User: How does a nanobody grip a surface where acidic side chains sit beside exposed aromatic rings? The target is a bacteriocin immunity protein from Pseudomonadota.

Target sequence: MTRDELVALVARICNGEDTEDHALLRQAQDATPNGEISDLIYWSKRPMTPEEIVDEALKRGEEWRRIQL

Starting nanobody: QVQLQESGGGLVQAGGSLRLSCAASERDSFFLAMGWFRQGPGKEREFAAAISDSGGSTYYADSVKGRFTISRDNDKNTVYLQMNSLKPDDTAVYYCAAAKDMSRGYELREYEVDYWGQGTQVTVSS

A model of the two together, with the target as the first chain:
Amino acid sequence: MTRDELVALVARICNGEDTEDHALLRQAQDATPNGEISDLIYWSKRPMTPEEIVDEALKRGEEWRRIQL
Amino acid sequence: QVQLQESGGGLVQAGGSLRLSCAASERDSFFLAMGWFRQGPGKEREFAAAISDSGGSTYYADSVKGRFTISRDNDKNTVYLQMNSLKPDDTAVYYCAAAKDMSRGYELREYEVDYWGQGTQVTVSS
């Protein structure tokens, strides 16, 4: 999944297009391992754009992998 | 069907501490939030604390902020509420809550809760 495809997916979630079983969110989580993307979407204390959410989730995933040394 | 089981309630003197636990029966259920609500004598049930599915985000009611700490053990599908500096006003039945979905904005609303525990009594004597 490209970054642009992931941004479009997150935008759909933010627009309320996800299912009750979170099919779109699960796809976003699979694409951003250890990125905490559900926290960024639902728990952020400030408004975040889909682009900001994706970039932060990718950044957190990279930081997690670096710490595993 | 998900079942939530609370433990750790009891009687404690003011200034004391208790730790509540809530275990969910099935890990394959996805919850955006788990948390605790409480209902004191003659009062409506009110929010106390919530934690995200990752455990990375928490939110507290102003009445418990700084005294209560919510945490979770994702390996055991268990949520904890550490209650310190307890006051008689904290006397309540404490209910574990789980929500599969929530509004964006970090608040867990009572109407968003899909599953409730049976409740555990906490009594704080003066």

Reply: Burying acids costs them water, so they need polar partners, while rings offer surfaces to pack against. All structures and outcomes here come from computational predictions of the interface, not from measurement.

Numbering is sequential along each chain. Mutations are always in the nanobody, and their contact partners belong to the target. The baseline is the best design so far, initially the starting one.

User: What does S52→L + Y59→F + D101→Q + M102→F do? S52 hydrogen-bonds to the target's D39 and lies against W43, Y59 grazes W43, D101 meets H22, and M102 contacts Y42 and W43.

Reply: It is predicted to diminish binding sharply. No reliable pose emerges. Leucine cannot make serine's hydrogen bond, but any of these mutations could be responsible.

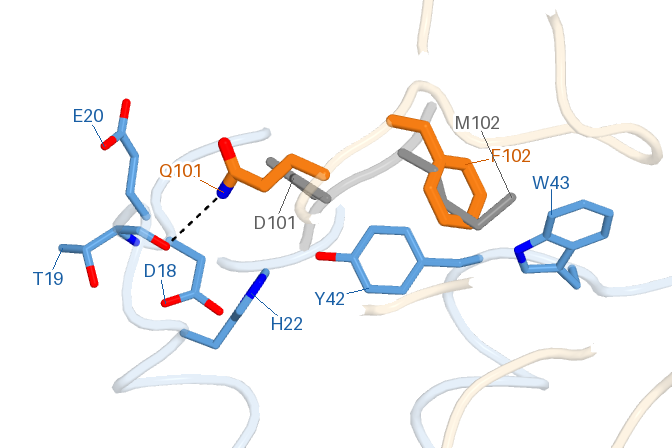
D101→Q and M102→F near the target's H22, Y42 and W43, with old side chains gray, new ones orange and target residues blue. Throughout, dashed lines are the polar contacts of just the one model drawn; only those that persist from model to model count as bonds in the text.

User: And F30→H + S57→E + Y59→W + M102→I? F30 rests on H22 and L25, S57 bonds to D39, and S57, Y59 and M102 all border W43.

Reply: Predicted binding again diminishes greatly, with no dependable placement. Glutamate beside the acidic D39 may cause repulsion.

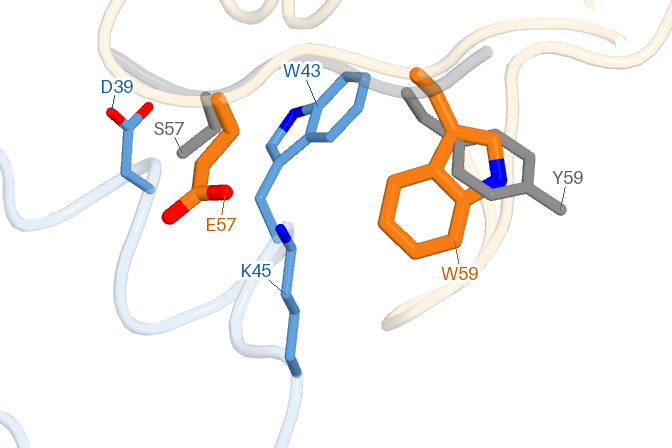
S57→E and Y59→W near the target's D39, W43 and K45.

User: What about D53→L + M102→L? D53 hydrogen-bonds to S38, close to the like-charged D39, while M102 covers Y42 and W43.

Reply: The pair is predicted to diminish binding heavily. L102 keeps both ring contacts, but L53 only brushes Q29 and S38. The lost hydrogen bond may outweigh any relief from repulsion.

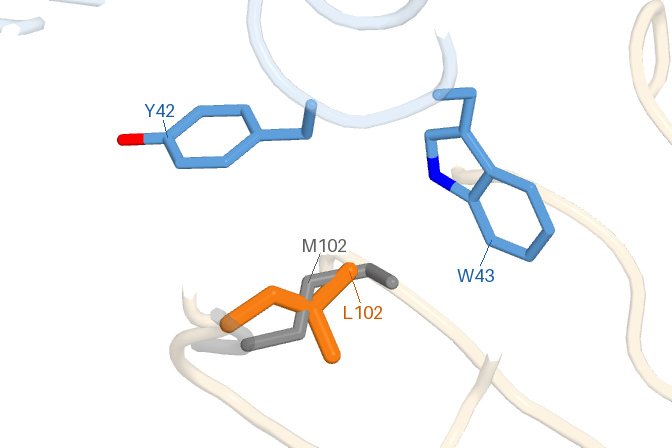
M102→L beside the target's Y42 and W43.

User: How does F30→G + S54→R fare? F30 leans on H22 and L25, and S54 hydrogen-bonds to D39.

Reply: Binding is predicted to diminish. G30 hardly reaches H22, R54 skims Q29 without pairing with D39, and the nanobody's L32 loses its backbone bond to W43. Both positions seem to surrender useful contacts.

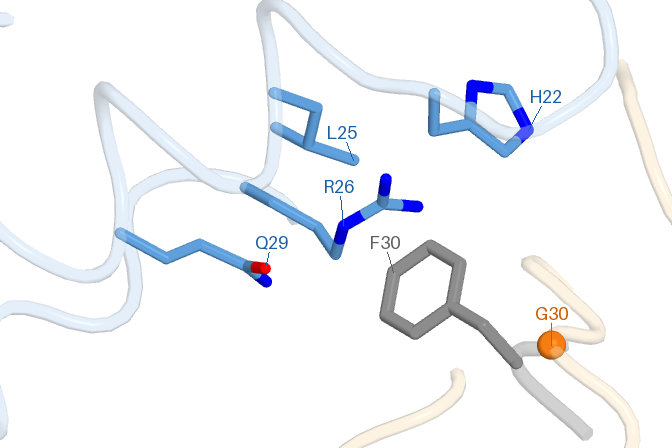
F30→G near the target's H22 and L25.

User: What happens with G56→R + D101→Q? G56 barely reaches E36 and D39, and D101 sits against H22.

Reply: This is predicted to boost binding, and it becomes the baseline. R56 forms a salt bridge with E36, while Q101 lightly touches T19, E20 and H22. Adding a positive charge and removing a negative one plausibly suits this acidic surface, though neither is tested alone.

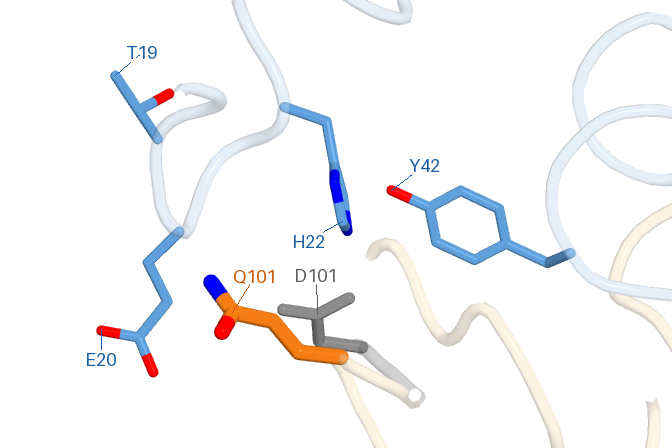
D101→Q near the target's T19, E20 and H22.

User: Consider S54→Y + S57→Y + M102→P. Both serines bond to D39, and methionine contacts Y42 and W43.

Reply: Together they are predicted to diminish binding. Y54 lies against E36 and D39, and Y57 covers D39, W43 and S44 and bonds to R60. However, P102 scarcely touches Y42, and the nanobody's R104 loses contacts with I41 and M48. Losses in CDR3 may outweigh gains in CDR2.

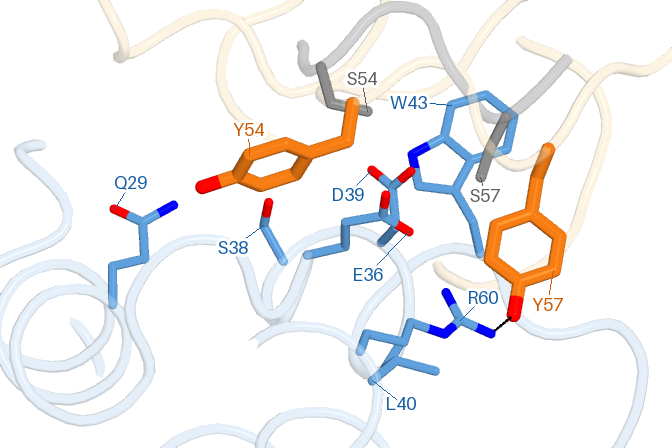
S57→Y and S54→Y near the target's E36, D39, W43 and R60.

User: And S52→G + R56→S + R104→Q? S52 bonds to D39, R56 pairs with E36, and R104 lies along C14, I41 and Y42, bonding to the backbone of I41 and M48.

Reply: The prediction is greatly diminished binding. G52 loses the D39 bond and S56 the salt bridge. Q104 retains C14 and the I41 bond but gives up Y42 and M48. The shorter residues probably cannot reach as many partners.

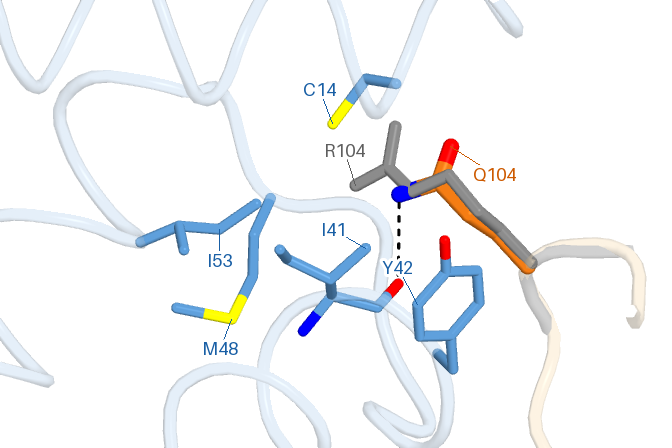
R104→Q among the target's C14, I41, Y42 and M48.

User: What of S57→Y + M102→P + G105→P + Y106→R? S57 bonds to D39, M102 contacts Y42 and W43, G105 and Y106 make backbone bonds to Y42, and Y106 touches W43 and K45.

Reply: These are predicted to diminish binding severely, leaving the pose uncertain. Proline lacks a backbone NH and restricts the chain, so it may disrupt the pairing at 105.

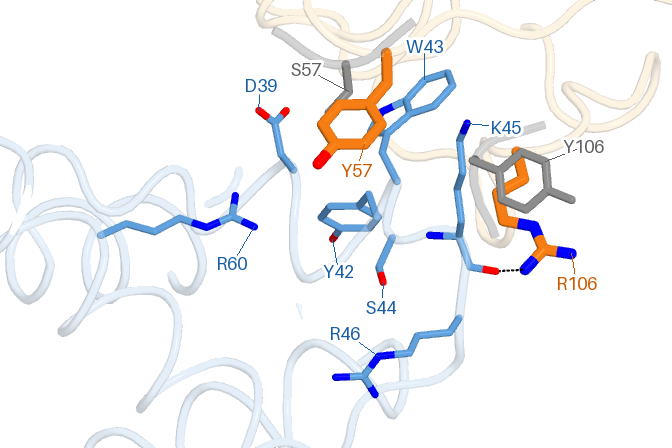
Y106→R and S57→Y near the target's D39, Y42, W43 and K45.

User: How about L32→A + I51→V + G105→R? L32 touches H22 and Y42 and bonds to W43 through its backbone, I51 grazes W43, and G105 pairs with Y42's backbone.

Reply: Expected binding diminishes steeply. A32 loses H22, V51 still grazes W43, and R105 loses the backbone bond. Position 105 may need glycine's small size or flexibility.

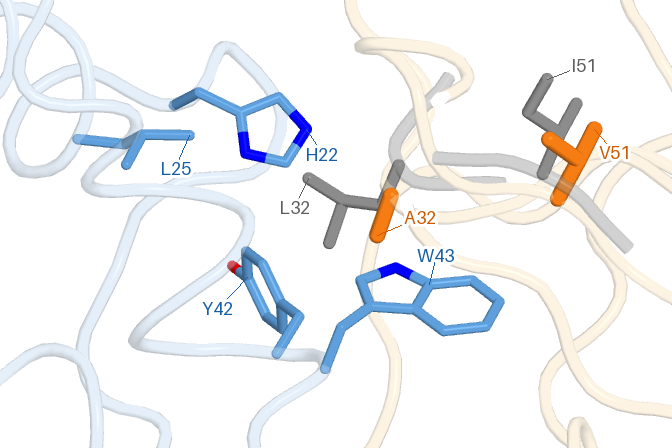
L32→A and I51→V near the target's H22, Y42 and W43.

User: And L32→E + Y59→F + S103→N + Y106→K? L32 sits against H22 and Y42, Y59 skims W43, S103 skims Y42, and Y106 rests on W43 and K45.

Reply: This design is predicted to diminish binding greatly, and has no trustworthy pose. A charge in leucine's place, or a lysine beside the target's K45, could be costly.

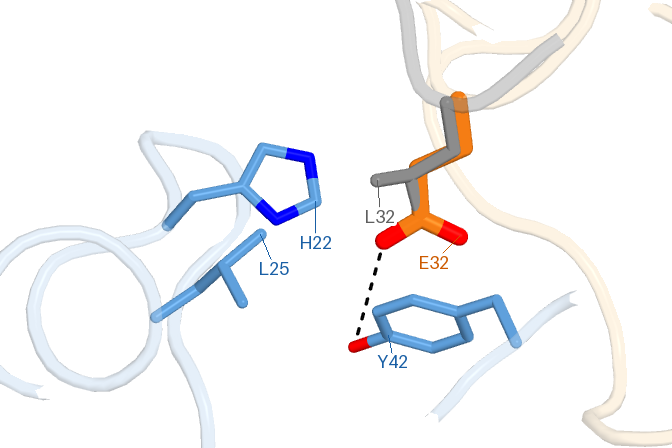
L32→E near the target's H22, L25 and Y42.

User: What does A33→G + S54→Y + S57→Y + K100→N do? A33 contacts W43, both serines bond to D39, and K100 makes a backbone bond to H22.

Reply: It is predicted to boost binding and replaces the baseline. Y54 covers E36 and D39, Y57 covers D39, W43 and S44, and more of CDR2's backbone bonds to D39. G33 barely meets W43, and N100 keeps the H22 bond. The same tyrosines appeared in a losing design, so their neighbors evidently matter; glycine may give W43 room.

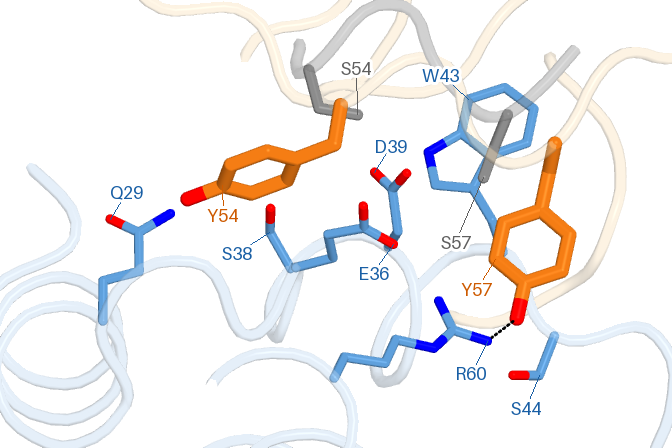
S57→Y and S54→Y near the target's E36, D39, W43 and S44.

User: What about S52→W + D53→L + R56→W? These positions bond to D39, S38 and E36, respectively.

Reply: Binding is predicted to diminish drastically, with no credible pose. Bulky hydrophobic groups replace polar partners, probably crowding the site and leaving its acids poorly satisfied.

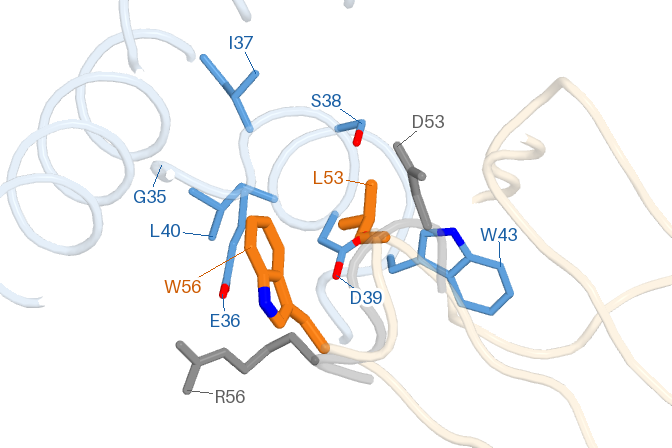
R56→W and D53→L, laid onto the earlier design's pose, near the target's E36, S38 and D39.

User: And F31→T + A99→P + M102→P? F31 and A99 have no steady contacts, while M102 now rests on W43.

Reply: The combination is predicted to boost binding, making it the new baseline. P102 packs against both Y42 and W43, P99 grazes W43, and T31 grazes H22. The nanobody's F30 shifts to E20 and D21, and its L32 gains L25. The prolines may stiffen CDR3 favorably, but P102 also occurs in losing designs, so its value seems to depend on context.

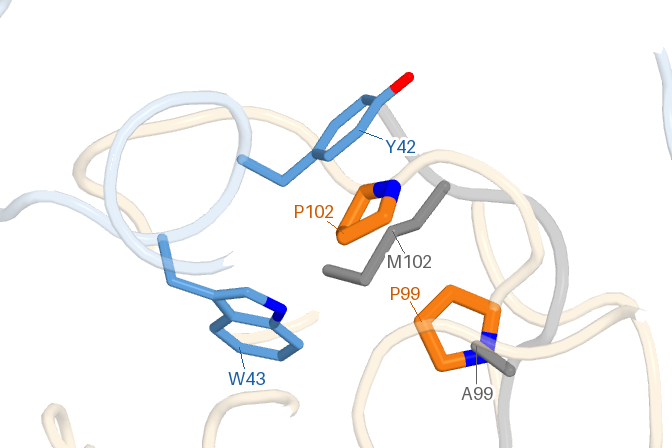
M102→P and A99→P beside the target's Y42 and W43.

User: How does L32→I + D53→E compare? L32 touches H22, L25 and Y42, and D53 bonds to S38 and, through its backbone, D39.

Reply: Predicted binding is essentially unchanged, so the baseline stays. I32 loses L25, while E53 keeps those bonds and adds one to Q29. Both mutations preserve the chemistry, which probably explains the tolerance.

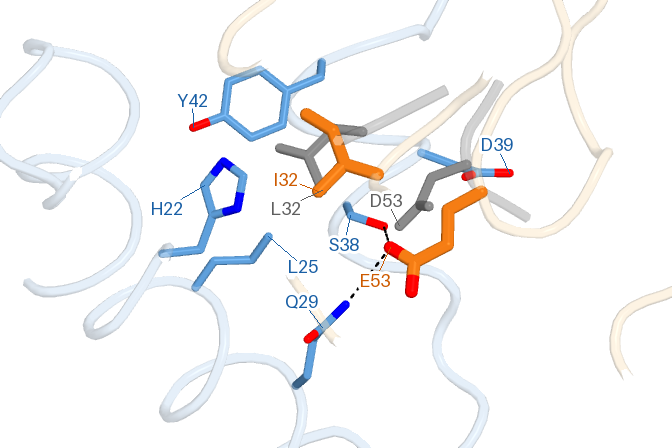
L32→I and D53→E near the target's H22, L25, Q29 and S38.

User: What follows from G33→A + Y54→S + Y57→S + G105→P? G33 grazes W43, the tyrosines span E36, D39, W43 and K45, and G105 now pairs with S44's backbone.

Reply: A large loss is predicted: binding diminishes and no pose is convincing. Removing the rings probably sacrifices packing, though the proline and alanine confound that reading.

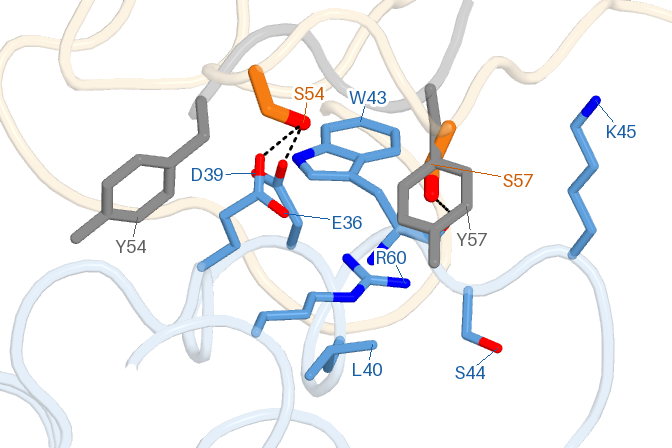
Y57→S and Y54→S near the target's E36, D39, W43 and K45.

User: And N100→K + G105→P? N100 hydrogen-bonds to H22 and E20's backbone, and G105 to S44's backbone.

Reply: They are predicted to diminish binding. K100 gains a salt bridge with E20 but loses asparagine's side-chain bonds, and P105 loses the S44 bond. The new charge pair apparently cannot compensate. This loss is milder than the preceding one, suggesting that the reversions at 33, 54 and 57 hurt there.

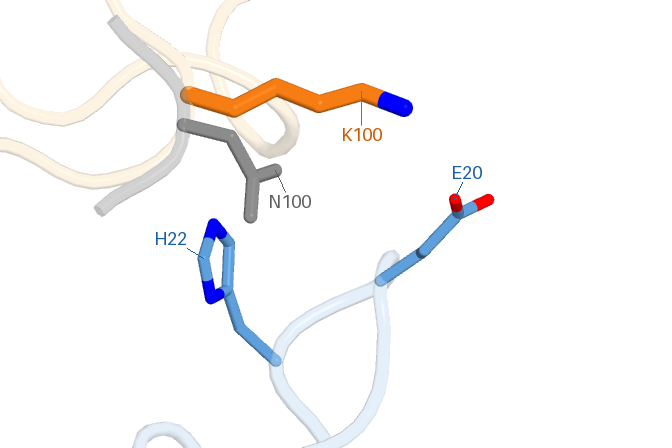
N100→K beside the target's E20 and H22.

User: What about D28→E + I51→Q? D28 has no steady contact, and I51 only skims W43.

Reply: The pair is predicted to diminish binding sharply. Neither new residue holds a contact, yet the nanobody's F30 loses E20 and D21, and its T58 loses a backbone bond to K45. Direct contacts don't explain this; the loops may have shifted.

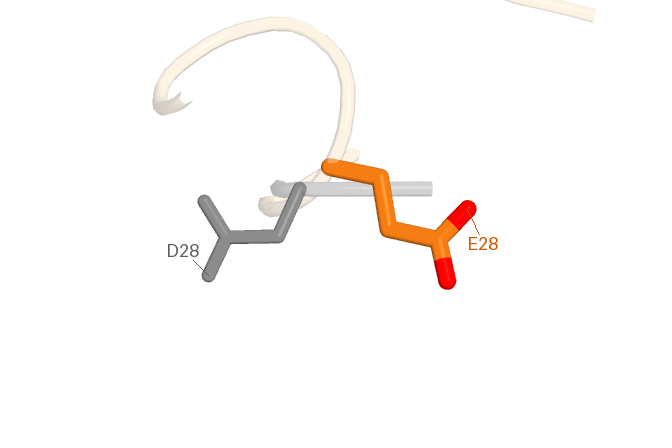
D28→E, with the old nanobody laid onto the new pose and no target residue close enough to draw.

User: Which design is best overall?

Reply: The one carrying F31→T + A33→G + S54→Y + G56→R + S57→Y + A99→P + K100→N + D101→Q + M102→P. It has a confident interface and is predicted to bind far better than the start.

Final nanobody: QVQLQESGGGLVQAGGSLRLSCAASERDSFTLGMGWFRQGPGKEREFAAAISDYGRYTYYADSVKGRFTISRDNDKNTVYLQMNSLKPDDTAVYYCAAPNQPSRGYELREYEVDYWGQGTQVTVSS

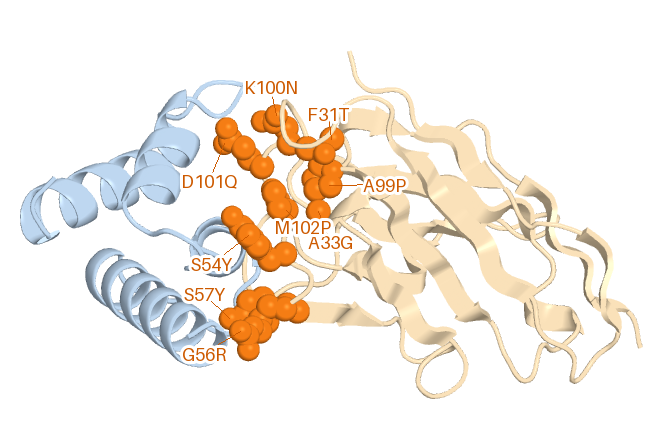
The final complex, with the target pale blue, the nanobody pale orange and side chains that differ from the start as orange spheres.

User: What does this target want from a binder?

Reply: The predictions favor packing around the target's Y42 and W43, here from the nanobody's L32, A50, Y57, Y59 and P102, with isoleucine tolerated at 32. Around the target's E36, S38 and D39, they favor a small hydroxyl at 52, a hydrogen-bonding side chain at 53, tyrosines at 54 and 57, and arginine at 56. In CDR3, they favor asparagine at 100 for E20 and H22, arginine at 104 to reach the backbone of I41 and M48, and glycine at 105 for backbone pairing.

They disfavor large hydrophobic residues at 52 and 53, shrinking L32 or giving it a charge, and replacing G105. Because the mutations come in groups, each preference remains an inference.